Side-chain substitutions in a nanobody directed against a DUF1905 protein

The target is a DUF1905 domain-containing protein from an Actinomycetes bacterium, possibly one domain of it: MDFSFSGEIWIFAGGGSWYFITLPHDLADEIQARSAGQTRGFGSIRVQAQIGTTTWSTSLFRDKKSASYILPLKKEVRLSQKLKAGQSVKVKFSLTEL

The starting binder is a nanobody, numbered sequentially along its chain: EVKLVESGGGLVQPGGSLRLSCAASGSILDYLLLGWYRQTPGKQRDLVADILFGDQIDYGDSVKGRFTISRDNTKNTVYLQMNSLKPEDTAVYYCYGFSDRSDDYWGQGTQVTVSS

This is the structural model for those sequences.
Amino acid sequence: MDFSFSGEIWIFAGGGSWYFITLPHDLADEIQARSAGQTRGFGSIRVQAQIGTTTWSTSLFRDKKSASYILPLKKEVRLSQKLKAGQSVKVKFSLTEL
Amino acid sequence: EVKLVESGGGLVQPGGSLRLSCAASGSILDYLLLGWYRQTPGKQRDLVADILFGDQIDYGDSVKGRFTISRDNTKNTVYLQMNSLKPEDTAVYYCYGFSDRSDDYWGQGTQVTVSS
């Protein structure tokens, strides 16, 4: 895995409960710089993520409110690693596509 | 189970307008992000427009001010209104969604051709 960080799990309670971790700004800047070779936009960035022994495919999304990327935590990963809102966790990930 | 279906593509003259539609199966409220990408042969898919959390809208630089993304929750549909079309807007336009189960989905694409 190319990248690693620790972050606090938070909930967005829109139409459903969504769980996220926000990337630190220095890492978000590095990720944005690596994607800047795509001159036409910011779309989602595909990643393979890992928490503990659990690996899954997902995407990073640019979040204007935090000026960073957010990483969603799907339900099966949360159940497997017993993740809860407010918990700080170490996340590893690699970019899998441009 | 999850399906995104685009419609509204076609041939249009420069300066013209088209409206693309993307019908989503299931509830549109289950999508974290819905949007449009486009692709020309030999290039990567480029962001055209998306809506994050239902309220954070972003546009590709080349379409700002000409294109408008919107959604209709009652019809489970996302729209792309394309005005002042240029030959460089010629591409296959794909609907894209990311569901609440952390899955991404692509439509099959609809061709837009801007030519005299």
């Amino acid at each position: 895995m190319d990248f690693s960080f620790s972050g606090e799990i938070w909930i967005f309670a829109g139409g459903g409960s969504w769980y996220f971790i926000t990337l630190p700004h220095d890492l978000a800047d590095e990720i944005q710089a690596r994607s800047a070779g795509q001159t036409r936009g910011f779309g989602s960035i595909r990643v393979q993520a890992q928490i503990g022994t659990t690996t899954w495919s997902t995407s990073l999304f640019r979040d204007k409110k935090s000026a960073s990327y957010i990483l969603p935590l799907k339900k099966e990963v949360r159940l497997s690693q017993k993740l809860k809102a407010g918990q700080s966790v170490k996340v590893k990930f690699s970019l899998t596509e441009l | 189970e999850v399906k995104l279906v685009e419609s509204g593509g076609g041939l249009v003259q420069p300066g013209g307008s088209l409206r693309l539609s993307c019908a989503a199966s299931g509830s549109i409220l289950d999508y974290l992000l819905l949007g449009w990408y486009r692709q020309t042969p030999g290039k990567q898919r480029d962001l055209v427009a998306d809506i994050l959390f239902g309220d954070q809208i972003d546009y590709g630089d080349s379409v700002k001010g000409r294109f408008t993304i919107s959604r209709d929750n009652t019809k489970n549909t996302v729209y792309l209104q394309m005005n002042s079309l240029k030959p460089e807007d010629t591409a296959v336009y794909y609907c894209y969604g990311f569901s609440d189960r952390s899955d991404d989905y692509w439509g099959q694409g609809t061709q837009v051709t801007v030519s005299s």

The target site combines an aromatic patch on the strands (Phe12, Trp18, Phe20 and Phe61) with basic residues such as Arg46, Lys64 and Lys74. The binder's CDR1 and CDR2 loops meet the patch, CDR2 also follows Asp63 and Lys64, and CDR3 runs from Trp18 to Arg46. All structures and binding effects here are computational estimates that only experiment could confirm. Substitutions, always in the binder, come in pairs, so their individual roles are inferred.

Applied to the starting design, Ser102Lys and Asp104Glu in CDR3 are predicted to favor binding, and both are kept. Lys102 gives up the serine's contact with target Lys74. Glu104 retains the salt bridge to target Arg46 and adds one to Arg40, a longer reach that may outweigh lying near the target's acidic Glu97.

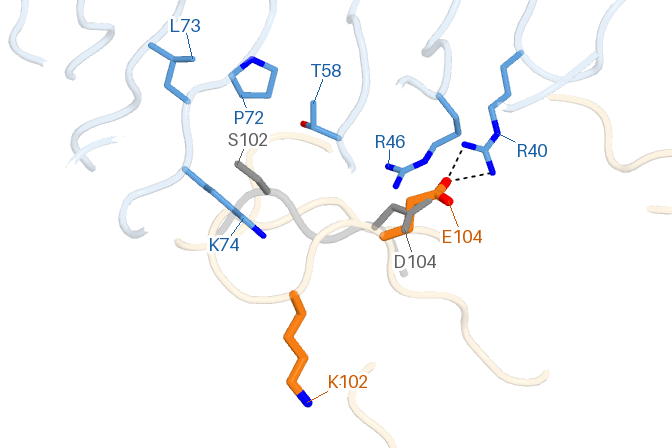
Ser102Lys and Asp104Glu near target Arg40, Arg46 and Lys74, with old side chains gray, new ones orange and target residues blue. Here and below, any dashes link polar atoms that lie close in one sampled model; the discussion ignores those that don't recur across predictions.

Owing to Phe98Ile and Asp103Tyr in CDR3, the modelled complex weakens greatly. Phe98 spans target Trp18, Ser59, Phe61 and Pro72, whereas isoleucine reaches only Phe61. Tyr103 hydrogen-bonds to target Thr58 and the Ser59 backbone, but these bonds apparently cannot offset the lost packing and the aspartate's salt bridge to Arg46.

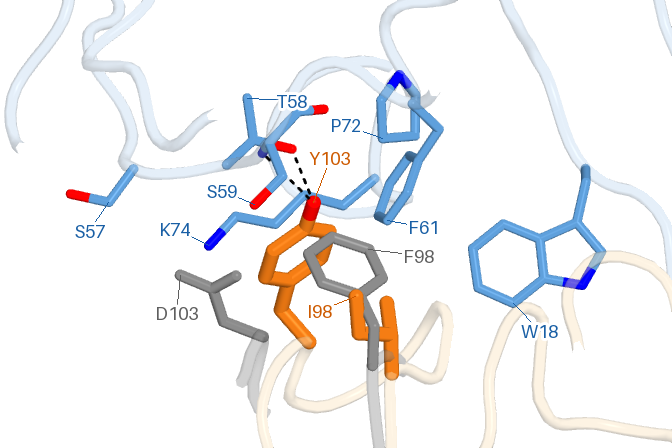
Phe98Ile and Asp103Tyr near target Trp18, Thr58, Ser59, Phe61 and Pro72.

The binder bearing Asp58Met in CDR2 and Asp100Gln in CDR3 is predicted to perform like the best design so far, and is not retained. Met58 trades a salt bridge with target Lys64 for packing against Arg62. Gln100 stays on target Trp18, leaves Lys74 and moves a backbone-directed hydrogen bond from Lys75 to Ser17. The exchanges seem to balance.

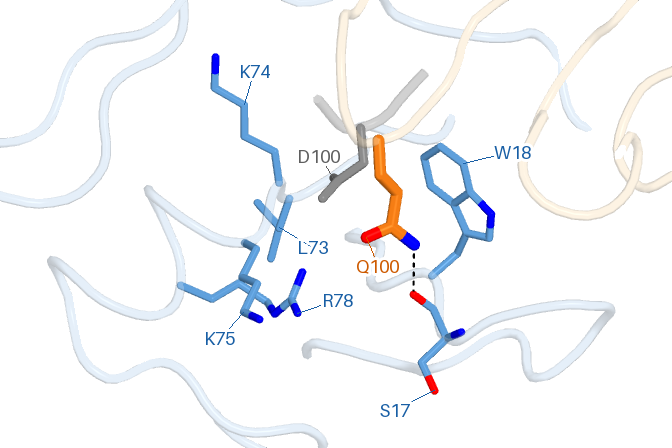
Asp100Gln near target Ser17, Trp18, Lys74 and Lys75.

In the next step, Ser99Lys and Glu104Tyr in CDR3 strongly disfavor predicted binding. The binder docks differently, with Tyr104 against target Gly14 and Gly15 and Lys99 lacking a steady partner. Losing the acid that paired with both target arginines plausibly releases the original orientation.

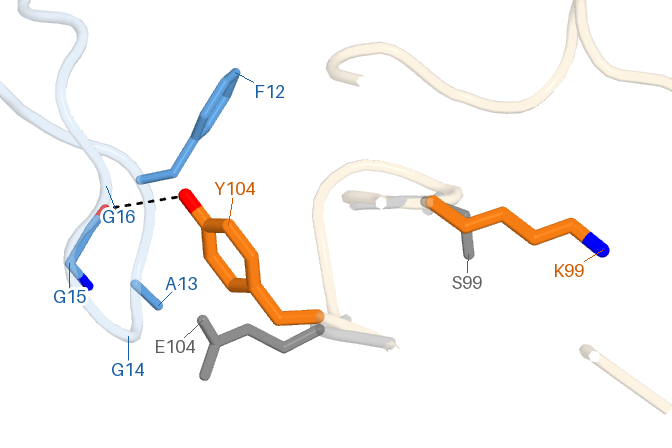
Ser99Lys and Glu104Tyr near target Gly14 and Gly15, with the old binder laid onto the new pose.

With Asp30Glu in CDR1 and Leu52Tyr in CDR2, the computed complex becomes much weaker. Position 30 only grazes target Trp18 either way. Tyr52, however, abandons the leucine's packing on target Phe61, and binder Gln56 loses its hold on Arg62 and Lys64, suggesting that the larger side chain disturbs CDR2.

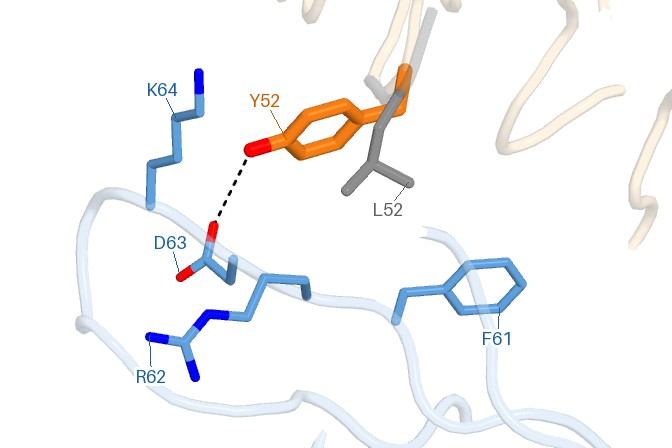
Leu52Tyr near target Phe61, Arg62, Asp63 and Lys64.

The binder carrying Asp50Ser in CDR2 and Glu104Gln is predicted to fall far behind the best design so far. No reliable binding arrangement emerges. Asp50 has no steady target contact to lose, while glutamine keeps the glutamate's length but lacks the charge for salt bridges to the target arginines, which may explain the decline.

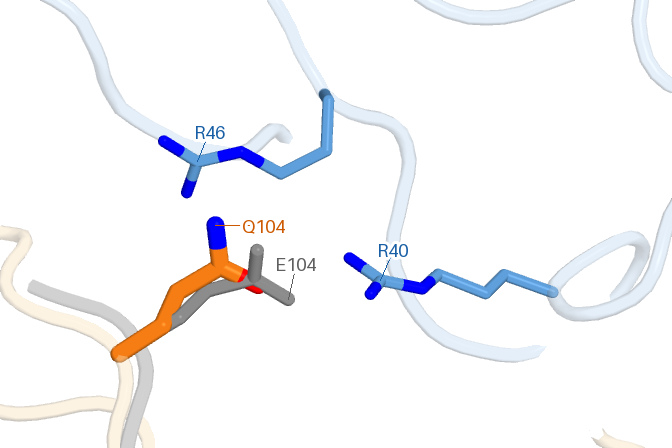
Glu104Gln near target Arg40 and Arg46, with the variant laid onto the earlier design's pose.

Applied to the best design so far, Ser99Asp and Glu104Asp are expected to disfavor binding. Position 99 remains at the fringe of target Trp18. Asp104 preserves the charge but forms neither salt bridge and only brushes target Arg46, so length appears to matter too.

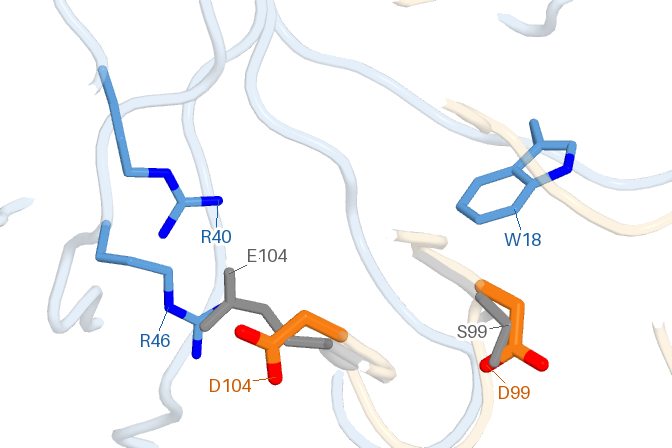
Ser99Asp and Glu104Asp near target Trp18, Arg40 and Arg46.

Owing to Asp50Lys and Gln56Trp in CDR2, the predicted complex weakens sharply, and its geometry becomes uncertain. Tryptophan replaces a glutamine that hydrogen-bonds to the target backbone at Arg62 and Lys64, and it may fit poorly there. The charge reversal at position 50 could also contribute.

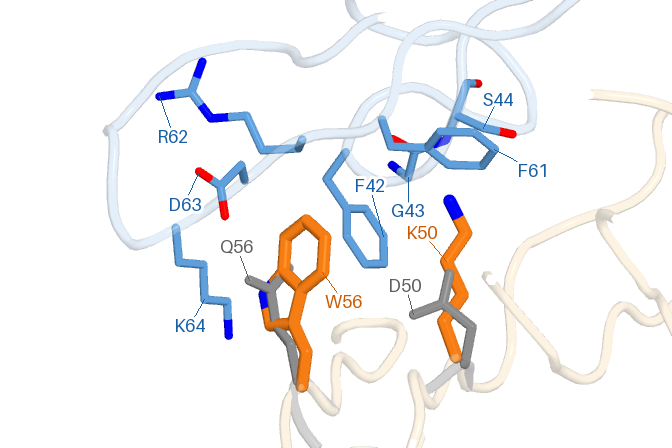
Asp50Lys and Gln56Trp near target Phe42 and Phe61 to Lys64, with the variant laid onto the earlier design's pose.

The binder bearing Leu33Ile in CDR1 and Asp103Asn is computed to perform far worse than the best design so far. It adopts another orientation, in which residue 33 meets target Trp18 instead of Phe61. Neutral Asn103 loses the salt bridge to target Arg46. Either altered branching or lost charge could drive the move.

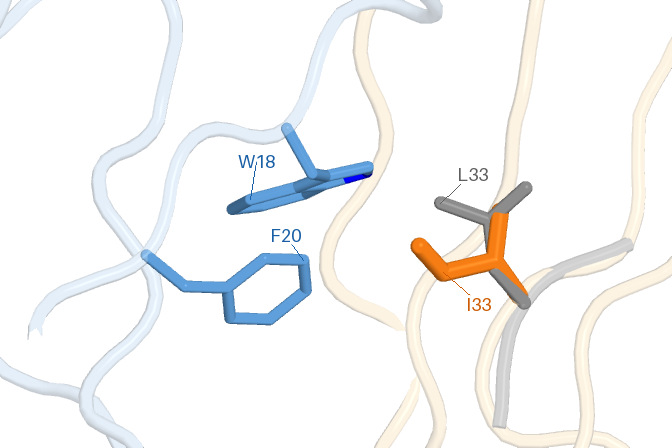
Leu33Ile near target Trp18 and Phe20, with the old binder laid onto the new pose.

Introducing Tyr31Phe in CDR1 and Lys102Asp favors predicted binding, and both are carried forward. Either ring at position 31 only skims target Trp18. Where the lysine has no steady partner, Asp102 hydrogen-bonds to target Trp56 and Thr58 and packs against Lys74. A short acid probably suits this polar spot beside a positive charge.

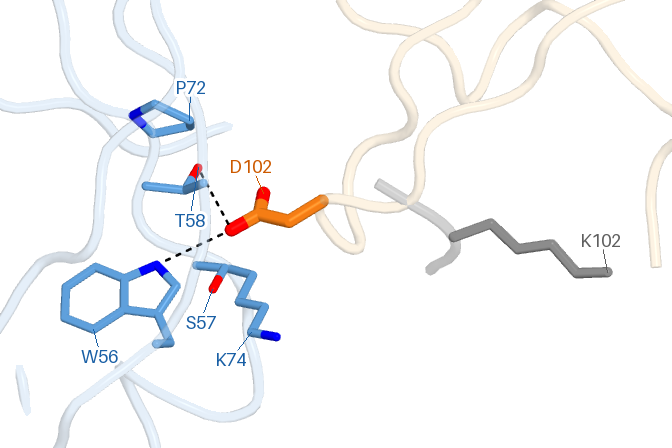
Lys102Asp near target Trp56, Thr58 and Lys74, with the old binder laid onto the new pose.

With Asp58Asn and Glu104Asp, the modelled complex weakens considerably. Asn58 slips away from target Lys64, and Asp104 bridges to Arg46 but not Arg40. Binder Tyr37 also leaves Arg40, so the hold on both basic regions seems to loosen.

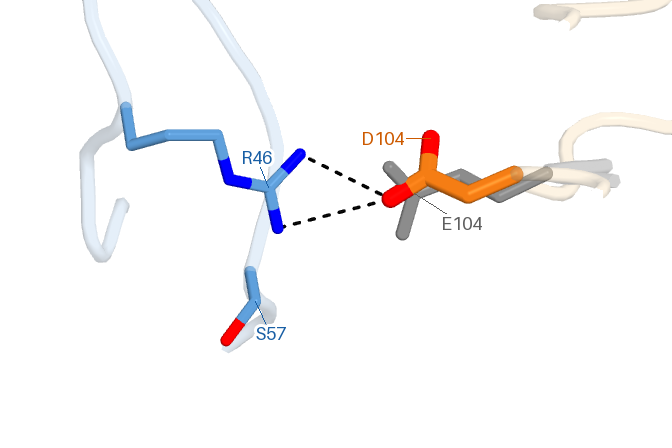
Glu104Asp near target Arg46 and Ser57, with the old binder laid onto the new pose.

The variant with Arg101Trp in CDR3 and Glu104Asp is predicted to trail the best design so far by a wide margin. Arg101 only brushes target Lys74, and tryptophan finds no steady contact. Asp104 again misses target Arg40. This recurrence points to the shortened acid, although no variant tests it alone.

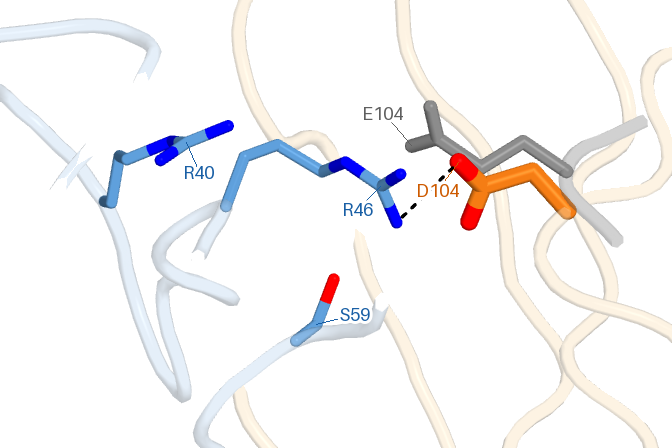
Glu104Asp near target Arg40, Arg46 and Ser59.

Applied to the best design so far, Leu52Phe and Arg101Leu strongly disfavor modelled binding. Leu101 stays peripheral, while Phe52 adds packing on target Phe42 and Ile70 to that on Phe61. Yet the binder shifts, and its Gln56 loses hydrogen bonds to target Asp63 and Lys64. As with tyrosine, a ring here seems to displace the neighboring contacts.

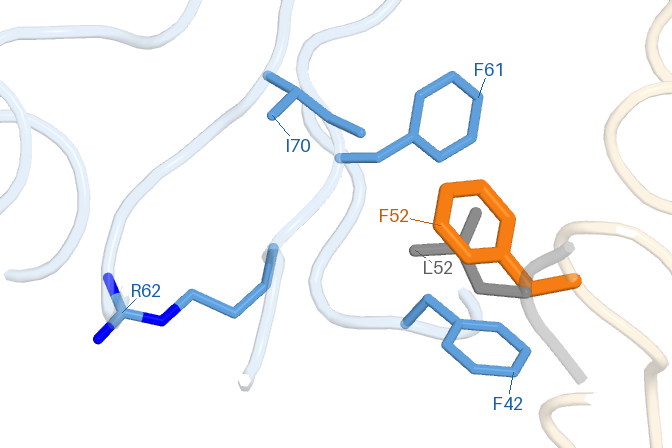
Leu52Phe near target Phe42, Phe61 and Ile70.

Owing to Gln56Glu and Phe98Asp, the predicted complex is greatly weakened and has no dependable orientation. In the previous arrangement, Glu56 would face the like charge of target Asp63, and Asp98 would put a charge where a ring packs against target Phe61 and Pro72. Either could be costly.

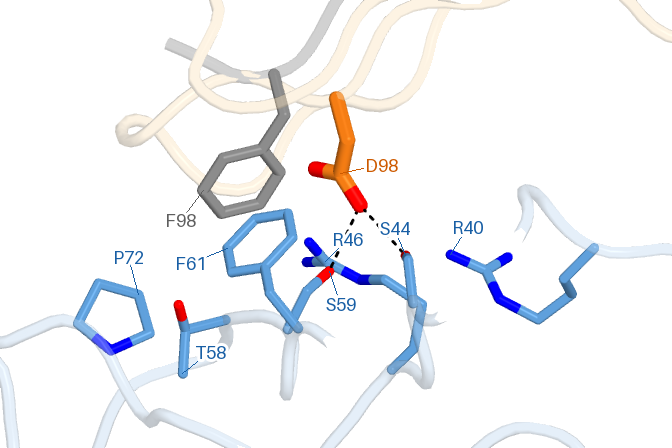
Phe98Asp near target Ser59, Phe61 and Pro72.

The binder bearing Leu29Val in CDR1 and Gln56His is expected to perform much worse than the best design so far. Position 29 remains marginal to target Trp18. His56 rests on target Phe12 and gives up the hydrogen bonds to Asp63 and the Lys64 backbone, which a flexible amide appears better shaped to make.

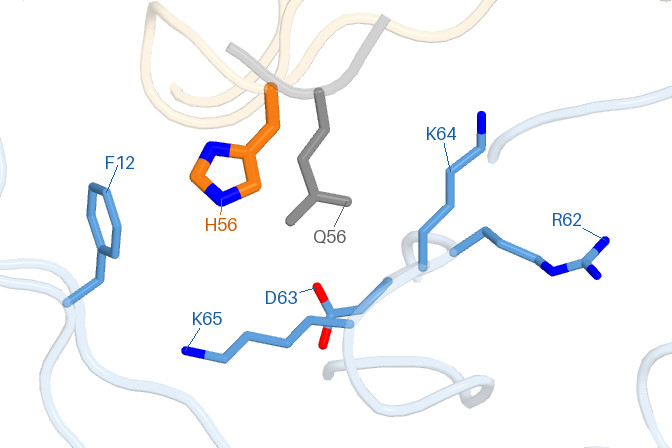
Gln56His near target Phe12, Asp63 and Lys64.

Applying Phe31Tyr with Ile57Thr in CDR2 disfavors predicted binding. Residue 31 still only grazes target Trp18, and residue 57 keeps its backbone hydrogen bond to Lys64. Binder Phe53 loses Trp18 while Asp100 gains it, so the contacts offer no clear explanation.

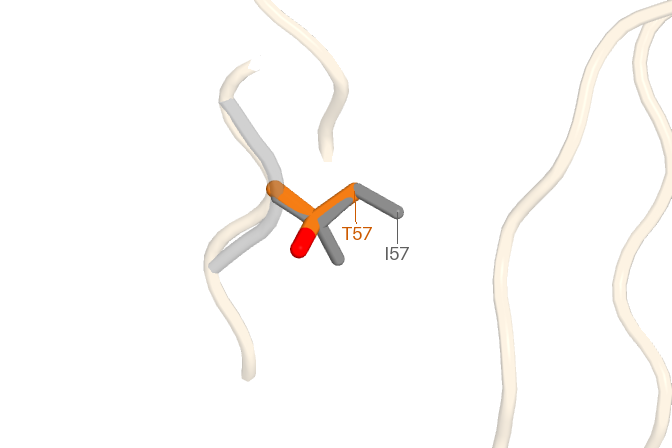
Ile57Thr, with no target residue close enough to be drawn.

With Phe53Ile in CDR2 and Phe98Val, the computed complex weakens markedly. Ile53 keeps target Phe12, Trp18 and Phe20 but misses Ile70, and Val98 keeps Phe61 but misses Ser59 and Pro72. Hydrophobicity alone seems insufficient without the breadth of the rings.

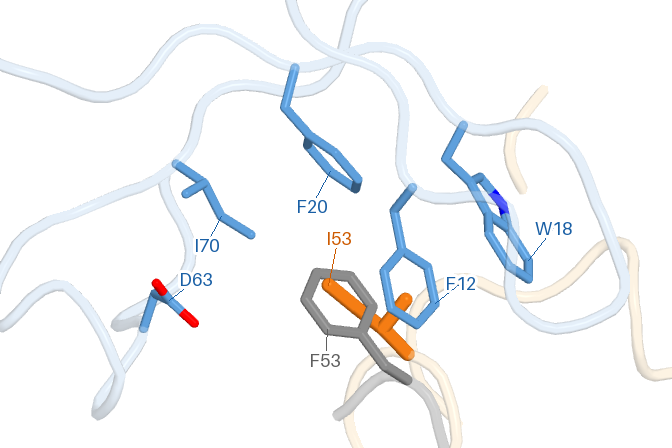
Phe53Ile near target Phe12, Trp18, Phe20 and Ile70.

The binder bearing Gly54Asp in CDR2 and Ser99Asp is predicted to outperform the best design so far, and both substitutions are kept. Where glycine makes no steady contact, Asp54 packs on target Phe12 and forms a salt bridge with Lys65, plausibly outweighing the nearby negative charge of Asp63. Position 99 has no steady target contact before or after.

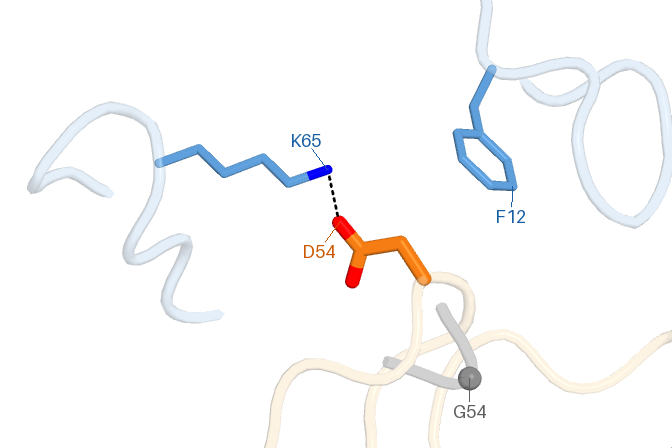
Gly54Asp near target Phe12 and Lys65, with the old binder laid onto the new pose.

This design is the best overall. It carries Tyr31Phe, Gly54Asp, Ser99Asp, Ser102Asp and Asp104Glu, has a confidently modelled interface and is predicted to bind far better than the start: EVKLVESGGGLVQPGGSLRLSCAASGSILDFLLLGWYRQTPGKQRDLVADILFDDQIDYGDSVKGRFTISRDNTKNTVYLQMNSLKPEDTAVYYCYGFDDRDDEYWGQGTQVTVSS

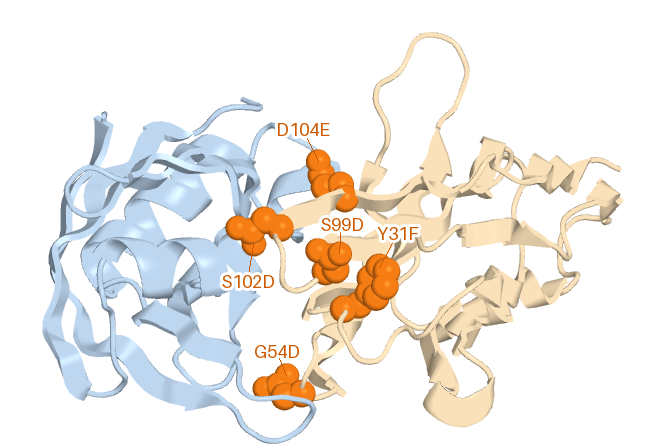
The final complex, with the target pale blue, the binder pale orange and side chains that differ from the start as orange spheres.

The predictions favor a hydrophobic center bordered by acids. Binder Leu32, Leu33, Leu52, Phe53 and Phe98 cover the target's aromatic patch, with broad rings preferred at 53 and 98 and leucine at 52. Binder Gln56 supplies a neutral amide for target Asp63 and the Lys64 backbone. At the border, binder Asp54 meets target Lys65, Asp102 meets Trp56, Thr58 and Lys74, and Glu104 meets Arg46, although its bridge to Arg40 is absent from the final model. The acid at 58 appears more negotiable.

The modelled results argue against rings at 52, smaller side chains at 53 or 98, replacing Gln56, neutralizing Asp103, and shortening or neutralizing Glu104. Because every substitution had a partner, these preferences remain inferences. Additional contacts appear useful only when they leave the existing packing and hydrogen bonds largely in place.